Mutations in a minibinder against a bacterial peroxiredoxin

The binder covered a surface made mostly of loops on a thioredoxin-dependent peroxiredoxin from Gammaproteobacteria. One stretch of this surface ran into the start of a helix, a second presented a proline and a phenylalanine followed by polar residues, and a third lay toward the C-terminus. Everything said here about structures and binding comes from computed predictions, with nothing measured.

Target sequence: MKKILYLTIMFLSFNVLASSNQWEGVPLAEFELLDQNGETRTSEEFKGSWLVLYFYPKDKTPGCTVEAQNFTEDFAKYQALNANIVGVSYDNVDSHKAFADEYDMPFTLLADTEAKLSKAMKVDRILPFPHSSRQTFLVNPEGVIVHHFEKVSVHEHSADLLALLKEKQAAKKM

Starting binder, 66 residues: SIDDIIKLIEKMLAPEDPKFDQDTYNFMDILVLELKEAKKNGGKLSKKIQKGLEIFAKILYKYLNS

Predicted starting complex, target first:
């Protein structure tokens, strides 16, 4: 009786923890996409560093601009933590170039024009405007997802992500 | 007018209003840009934008009656 109860409690606790984030522990989907400079970028090249992979709906919208500007403002802090920032939307190379140049973005924007990466990450949306949902994945240096922001507040997101990144790095050292 | 709709969407996109889920905010975020581009290009509204405005009208009705 007590042994069965303990096993049941352990099983239920495991299921609660396992259901809390479907992405934690999952290898990042492989990608090969053009950046805003027309250069091929790959998922493999980001291994060895932390990766902030953020999806956003469309270049130059009010929300996407705020999000990108906050990451730009904090860019040196991410570099100090050995973290890369990579933004992904359906917009093409030329649109990304114009967006990045207008706001002096020092990080990579990927042109997911066929929605391949967005579909693989289950952030693709179709109606009424095809786009990538505003979601962020934190990836460790081994290319494994360690956190998923299913909902993003564009004004606080970079600060929240920096705090989480520091927490994840500190926990790994313990 | 297009201008009035743009101003209203921008007010509804103001941060920290919990009335809308993220997909609704993303839709409005895209729609406001599409309207600004249409205004800049002579005010012509594509079929996609017209459909977007129909959806926005439903969102607005819910917002005003919440």
């Amino acid at each position: 009786m007590k042994k069965i109860l303990y096993l049941t409690i352990m099983f239920l606790s495991f299921n609660v923890l396992a259901s809390s984030n479907q992405w934690e522990g999952v290898p990042l989907a492989e990608f090969e996409l053009l950046d805003q400079n027309g250069e091929t970028r790959t998922s493999e090249e980001f291994k060895g560093s932390w990766l902030v992979l953020y999806f956003y709906p469309k270049d130059k919208t009010p929300g996407c601009t705020v999000e990108a500007q906050n990451f730009t403002e904090d860019f040196a802090k991410y570099q100090a933590l050995n973290a890369n920032i990579v933004g992904v939307s359906y917009d093409n190379v030329d649109s990304h170039k114009a967006f990045a140049d207008e706001y002096d973005m020092p990080f990579t924007l990927l042109a997911d024009t066929e929605a391949k990466l967005s579909k693989a990450m289950k952030v693709d949306r179709i109606l009424p405007f095809p786009h990538s949902s505003r979601q962020t994945f934190l990836v460790n240096p081994e290319g494994v997802i360690v956190h998923h922001f299913e909902k993003v507040s564009v004004h606080e997101h970079s600060a929240d992500l920096l705090a989480l990144l520091k927490e994840k790095q500190a926990a790994k050292k313990m | 007018s297009i201008d009035d709709i743009i101003k209203l969407i921008e007010k509804m996109l103001a941060p920290e209003d919990p009335k809308f889920d993220q997909d609704t905010y993303n839709f409005m975020d895209i729609l406001v840009l599409e309207l600004k581009e249409a205004k800049k290009n002579g005010g012509k509204l594509s079929k996609k934008i017209q459909k977007g405005l129909e959806i926005f009208a439903k969102i607005l009705y819910k917002y005003l009656n919440s």

The three target stretches were Pro57 to Cys64, Arg125 to Arg134, and Glu150 to His155. The binder laid its second helix across them, with further contacts from its third helix. All mutations were in the binder. Each trial was made on, and compared with, the best design so far, called the reference.

Trial 1 changed Gly52 to Phe in the third helix, where the glycine only grazed target Phe129. Predicted affinity decreased. The variant could not be placed reliably on the target, possibly because a large ring did not fit where there had been no side chain.

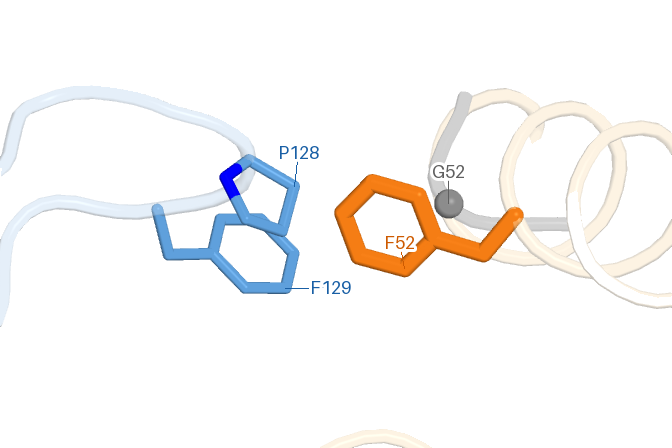
Gly52 to Phe near target Pro128 and Phe129, with the old side chain in gray, the new one in orange and target residues in blue. Dashes in these pictures mark polar contacts in a single prediction; some don't hold up in repeat predictions, and the text doesn't count them.

Trial 2 changed Phe27 to Met. The ring, on the second helix, had rested against target Pro128 and Phe129. The mutation was predicted to diminish binding, and the binder's position became uncertain. A flexible methionine may have held this nonpolar patch less firmly.

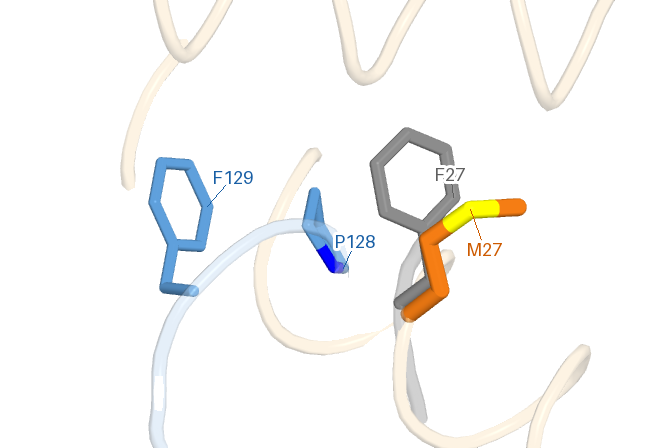
Phe27 to Met beside target Pro128 and Phe129.

In trial 3, Glu34, which lay against target Phe129 from farther along the second helix, was changed to Leu. This was expected to reduce affinity. No dependable arrangement of the complex emerged. Although leucine often suits an aromatic neighbor, this position may have favored a longer side chain with a polar tip facing water.

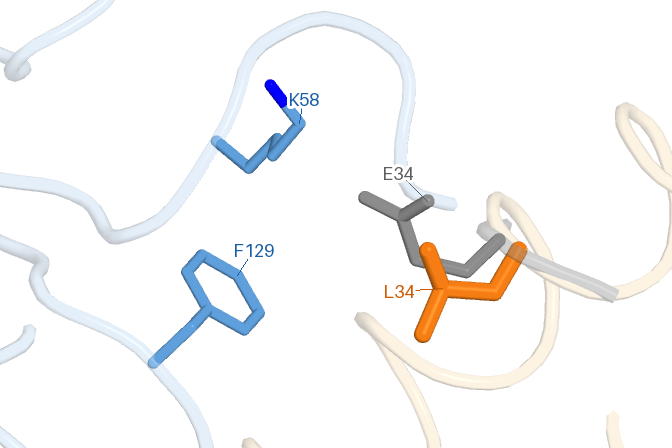
Glu34 to Leu near target Lys58 and Phe129.

Trial 4 changed Phe27 to Leu, again at the contact with target Pro128 and Phe129. The mutation was predicted to destabilize the complex. With the binding mode unresolved, there were no new contacts to explain why leucine fell short in this design.

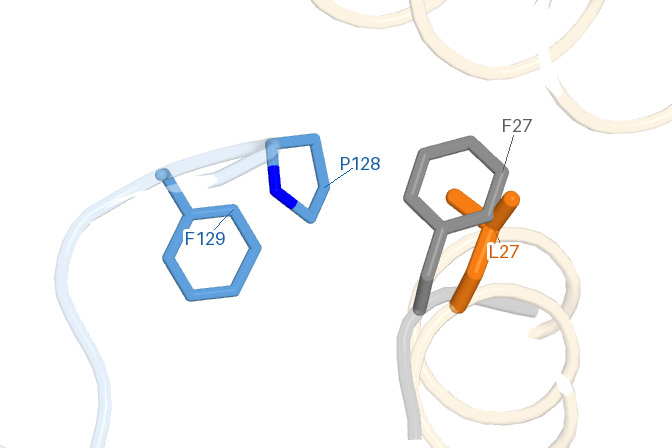
Phe27 to Leu beside target Pro128 and Phe129.

Trial 5 changed Pro15 to Asn at the end of the first helix, where the proline made no lasting contact with the target. Predicted affinity increased, and the variant became the reference. Asn15 made no lasting contact either, but binder Leu13 now touched target Pro62, and binder Glu16 hydrogen-bonded to target Ser153 and lay against His155. Binder Gln22 lost its hydrogen bonds to the backbone of target Arg134 and Glu150. Removing the rigid proline probably let the neighboring residues settle closer to the target.

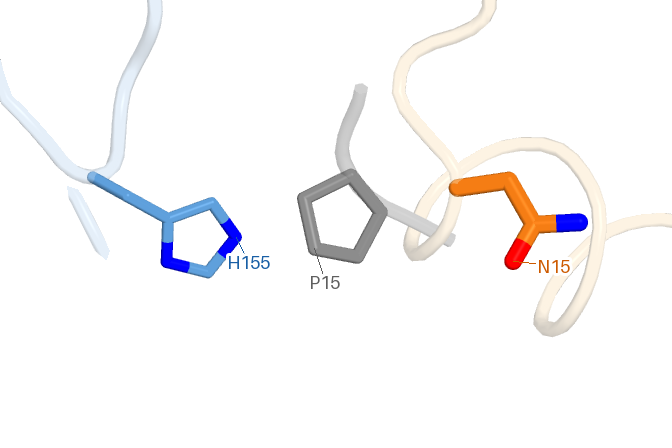
Pro15 to Asn, shown with target His155.

Trial 6 combined Gln22 to Lys with Glu34 to Ile. Gln22, early in the second helix, had touched target Lys151 and hydrogen-bonded to the backbone of Val152, while Glu34 had met target Phe129. The pair was predicted to diminish binding sharply, leaving no credible model of the complex. A lysine may have been repelled by target Lys151 and Arg134, and isoleucine may have shared leucine's drawback at position 34, but the two effects could not be separated.

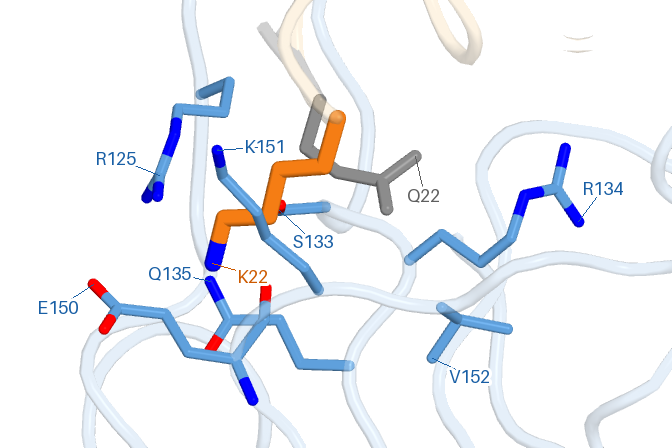
Gln22 to Lys, laid onto the earlier design's pose, with target residues including Arg134, Lys151 and Val152.

Trial 7 changed Ile30 to Tyr. From the middle of the second helix, the isoleucine had nestled among target Pro57, Lys58, Phe129 and His131. Predicted affinity decreased greatly, and the binder had no well-defined placement. The space between the two target loops was probably too tight for a large ring with a polar hydroxyl.

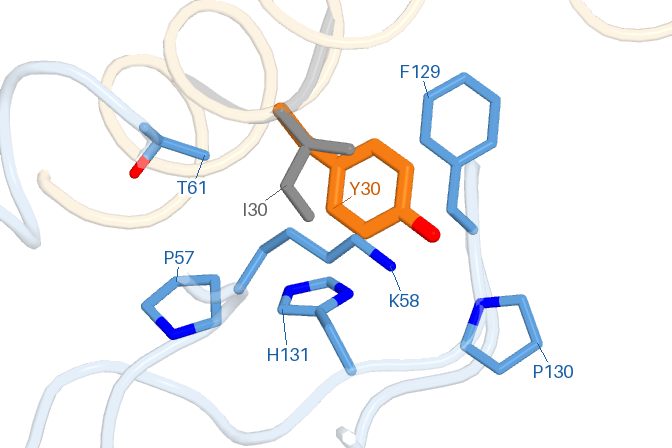
Ile30 to Tyr among target residues including Pro57, Lys58, Phe129 and His131.

Trial 8 changed Glu34 to Lys, reversing the charge next to target Phe129. Predicted affinity stayed about the same, and the reference was retained. Lys34 touched Phe129 just as the glutamate had. This suggested that the contact relied on the carbon stem of a long side chain, with either charge acceptable at the tip.

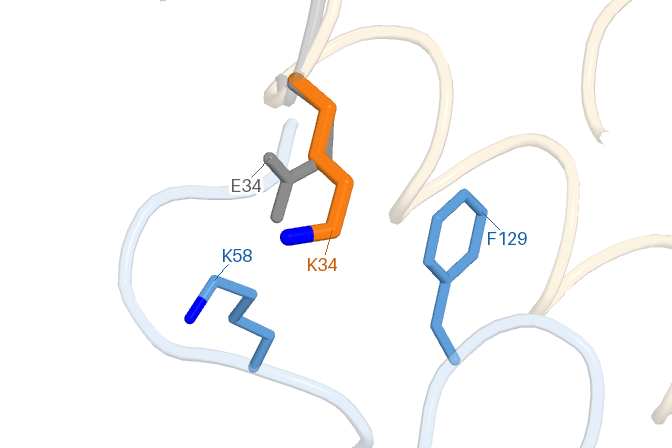
Glu34 to Lys near target Lys58 and Phe129.

Trial 9 paired Asp29 to Glu with Leu31 to Met, both in the second helix. Asp29 had hydrogen-bonded to target Thr61 and to the backbone of Gly63 and Cys64, and had formed a salt bridge with target Arg134. Leu31 had leaned on target Phe129. Together the mutations were expected to reduce affinity severely, and no trustworthy pose was found. Glutamate's extra carbon may have pushed the carboxylate out of register with its partners, though the methionine could also have contributed.

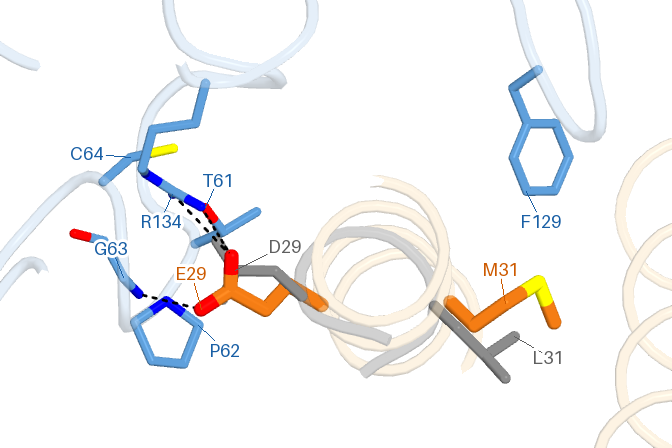
Asp29 to Glu and Leu31 to Met, with target Thr61 to Cys64, Phe129 and Arg134.

Trial 10 made the mutations Phe27 to Tyr and Glu34 to Gln. Both original residues had touched target Phe129, and Phe27 had also touched Pro128. The prediction was for a strongly destabilized complex, with the binder's orientation left in doubt. A hydroxyl might have been unwelcome against the nonpolar patch, but neither mutation was tested alone.

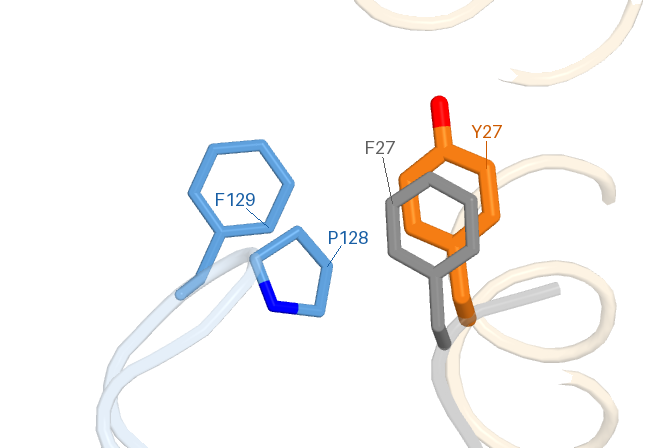
Phe27 to Tyr beside target Pro128 and Phe129.

In trial 11, Leu33 was changed to Phe where the second helix lay along target Lys58, Lys60 and Thr61. Binding was predicted to be essentially unchanged, so the mutation was not kept. The ring met the same residues, and binder Asp23 gained a hydrogen bond to target Ser133. This site seemed open enough to accept extra bulk without rewarding it.

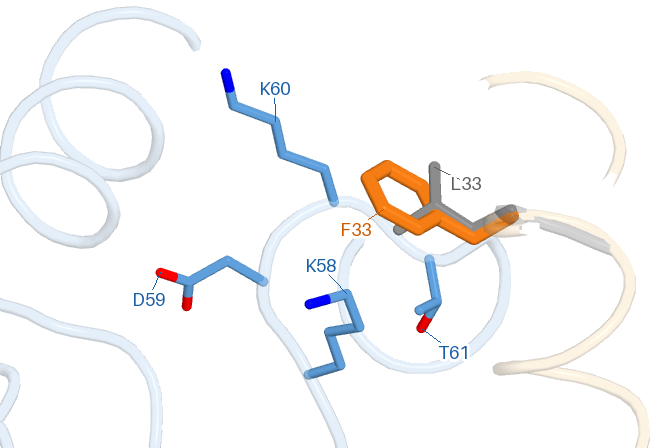
Leu33 to Phe along target Lys58 to Thr61.

Trial 12 changed Asp29 to Thr, replacing the carboxylate that linked target Thr61, Gly63, Cys64 and Arg134. A large decrease in predicted affinity followed, and the variant could not be positioned with confidence. Backbone NH groups at the start of a helix are good partners for a negative charge, as is an arginine. A neutral threonine probably could not satisfy both.

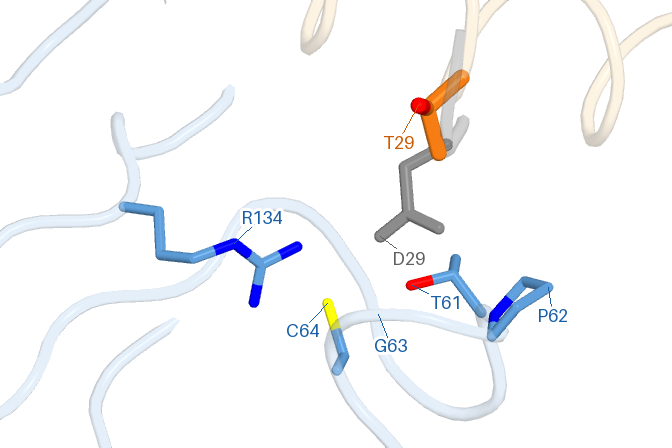
Asp29 to Thr, with target Thr61 to Cys64 and Arg134.

Trial 13 changed Asn26 to Asp. The asparagine, one helical turn before Asp29, had touched target Pro57 and hydrogen-bonded to Ser133. The mutation was predicted to boost binding and was carried into the reference. Asp26 still touched Pro57, but exchanged the Ser133 bond for a hydrogen bond to the backbone of target Arg134 and a salt bridge with its side chain. Binder Asp23 came to rest against target Arg125, while the contacts of binder Leu13 with target Pro62 and binder Glu16 with target His155 lapsed. The gain likely came from adding negative charge near the arginine with little change in shape.

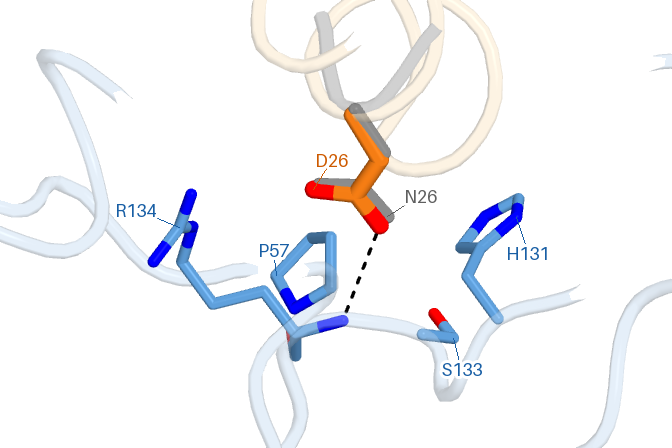
Asn26 to Asp among target Pro57, His131, Ser133 and Arg134.

Trial 14 combined Tyr25 to Phe with Phe27 to Leu in the second helix. Tyr25 had no persistent target contact, and Phe27 had lain against target Pro128 and Phe129. The pair was expected to enhance affinity, and this variant became the reference. Phe25 now rested on target Lys151, and Leu27 kept both of the ring's partners. Binder Leu13 regained target Pro62, and the backbone of binder Pro18 hydrogen-bonded to target Lys151. Binder Asp26 reached target His131 but lost its salt bridge, and binder Asp23 no longer lay as closely against target Arg125. The helix may have shifted slightly. Neither mutation could be credited alone, but the contrast with trial 4 suggested that leucine's fit depended on Phe25, the earlier mutations, or both.

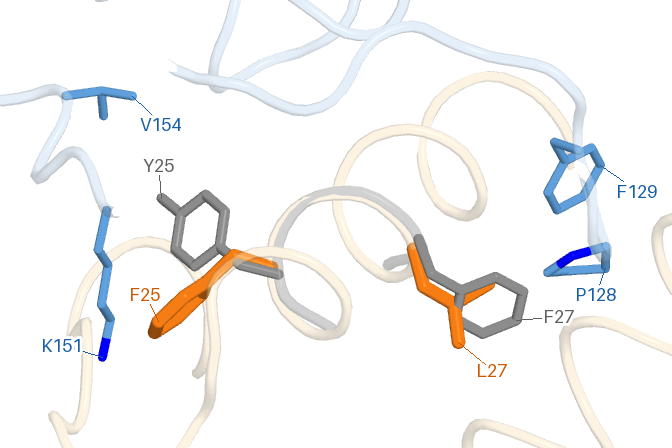
Tyr25 to Phe and Phe27 to Leu, with target Pro128, Phe129, Lys151 and Val154.

Trial 15 changed Lys48 to Ser in the third helix, where the lysine had touched target Phe129. The mutation was predicted to have little effect on binding and was left out. Serine kept the contact, so the lysine's length and charge appeared dispensable.

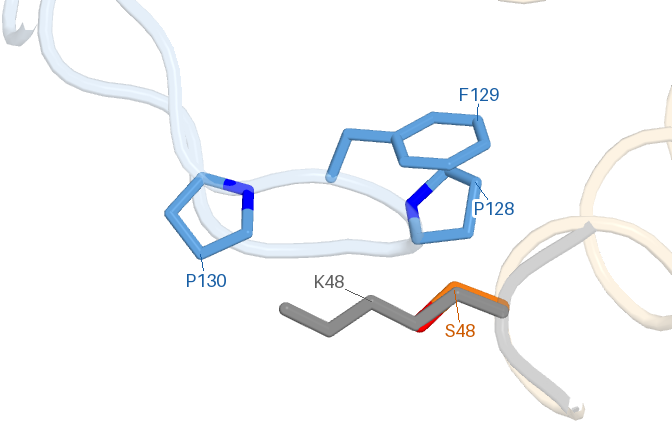
Lys48 to Ser near target Pro128, Phe129 and Pro130.

Trial 16 joined Glu16 to Asp with Asp29 to Thr. Glu16, in the loop after the first helix, had hydrogen-bonded to target Ser153 and the backbone of Val154. Asp29 had held its network with target Thr61, Gly63, Cys64 and Arg134, and also touched Pro62. Predicted affinity decreased steeply, with no reliable binding mode. Given trial 12, the threonine was probably enough to cause this, leaving the effect of shortening Glu16 unknown.

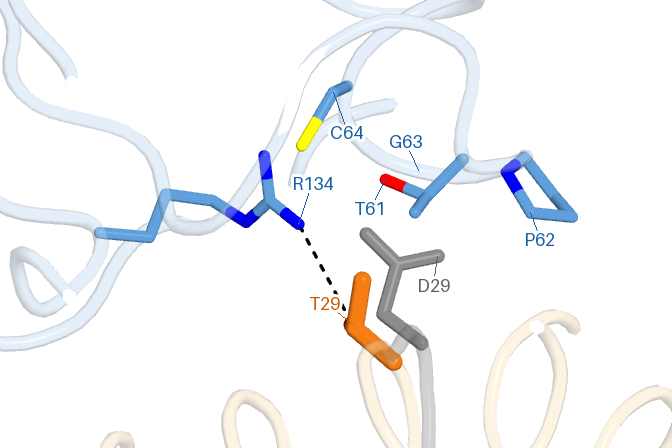
Asp29 to Thr, with target Thr61 to Cys64 and Arg134.

Trial 17 combined Phe20 to Ala with Asp29 to Asn. Phe20, in the same loop as Glu16, had hydrogen-bonded through its backbone to target Lys151, and Asp29 had engaged target Thr61 to Cys64 and Arg134. The pair was predicted to destabilize the complex greatly, and the binder's placement was again unclear. Asparagine kept the shape of aspartate without the charge, which may have undone the network, although losing the Phe20 ring might also have loosened the loop.

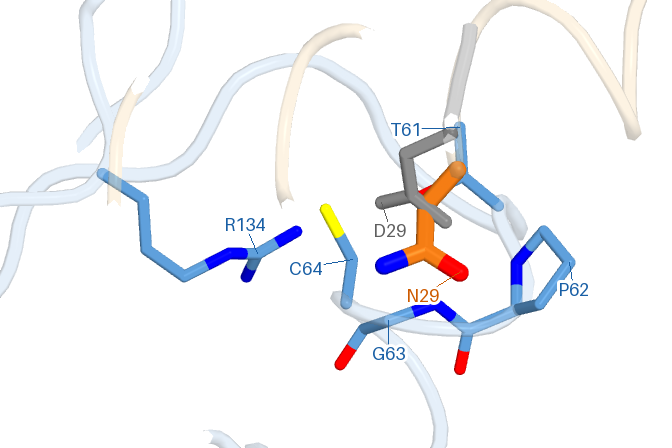
Asp29 to Asn, laid onto the earlier design's pose, with target Thr61 to Cys64 and Arg134.

The best design overall was that of trial 14, carrying Pro15 to Asn, Tyr25 to Phe, Asn26 to Asp and Phe27 to Leu. Its predicted affinity was far higher than that of the starting binder, and its interface was modelled with confidence.

Final binder: SIDDIIKLIEKMLANEDPKFDQDTFDLMDILVLELKEAKKNGGKLSKKIQKGLEIFAKILYKYLNS

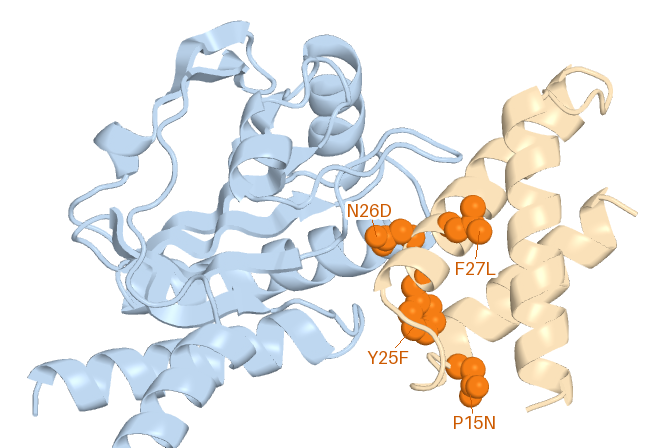
The whole final complex, with the target in pale blue, the binder in pale orange and side chains that differ from the start as orange spheres.

Overall, the predictions favored a helix with short acidic side chains facing target Arg134 and the start of the Pro62 to Cys64 helix. Every variant lacking binder Asp29 was predicted to bind far more weakly, though only threonine was tested alone. Aspartate was also preferred to asparagine at binder position 26. Beside these, the models favored a compact nonpolar Ile30 between the target loops, and nonpolar residues at positions 27 and 31 against the target's Pro128 and Phe129 patch, with the choice at 27 depending on the rest of the design. Binder Glu16, Gln22 and Phe25 engaged target Lys151 to Val154, and asparagine was favored over proline at nearby position 15.

Binder position 33 tolerated Leu or Phe, position 34 either Glu or Lys, and position 48 Lys or Ser. The predictions argued against replacing Asp29, placing large rings at positions 30 or 52, and putting methionine at 27 or leucine at 34.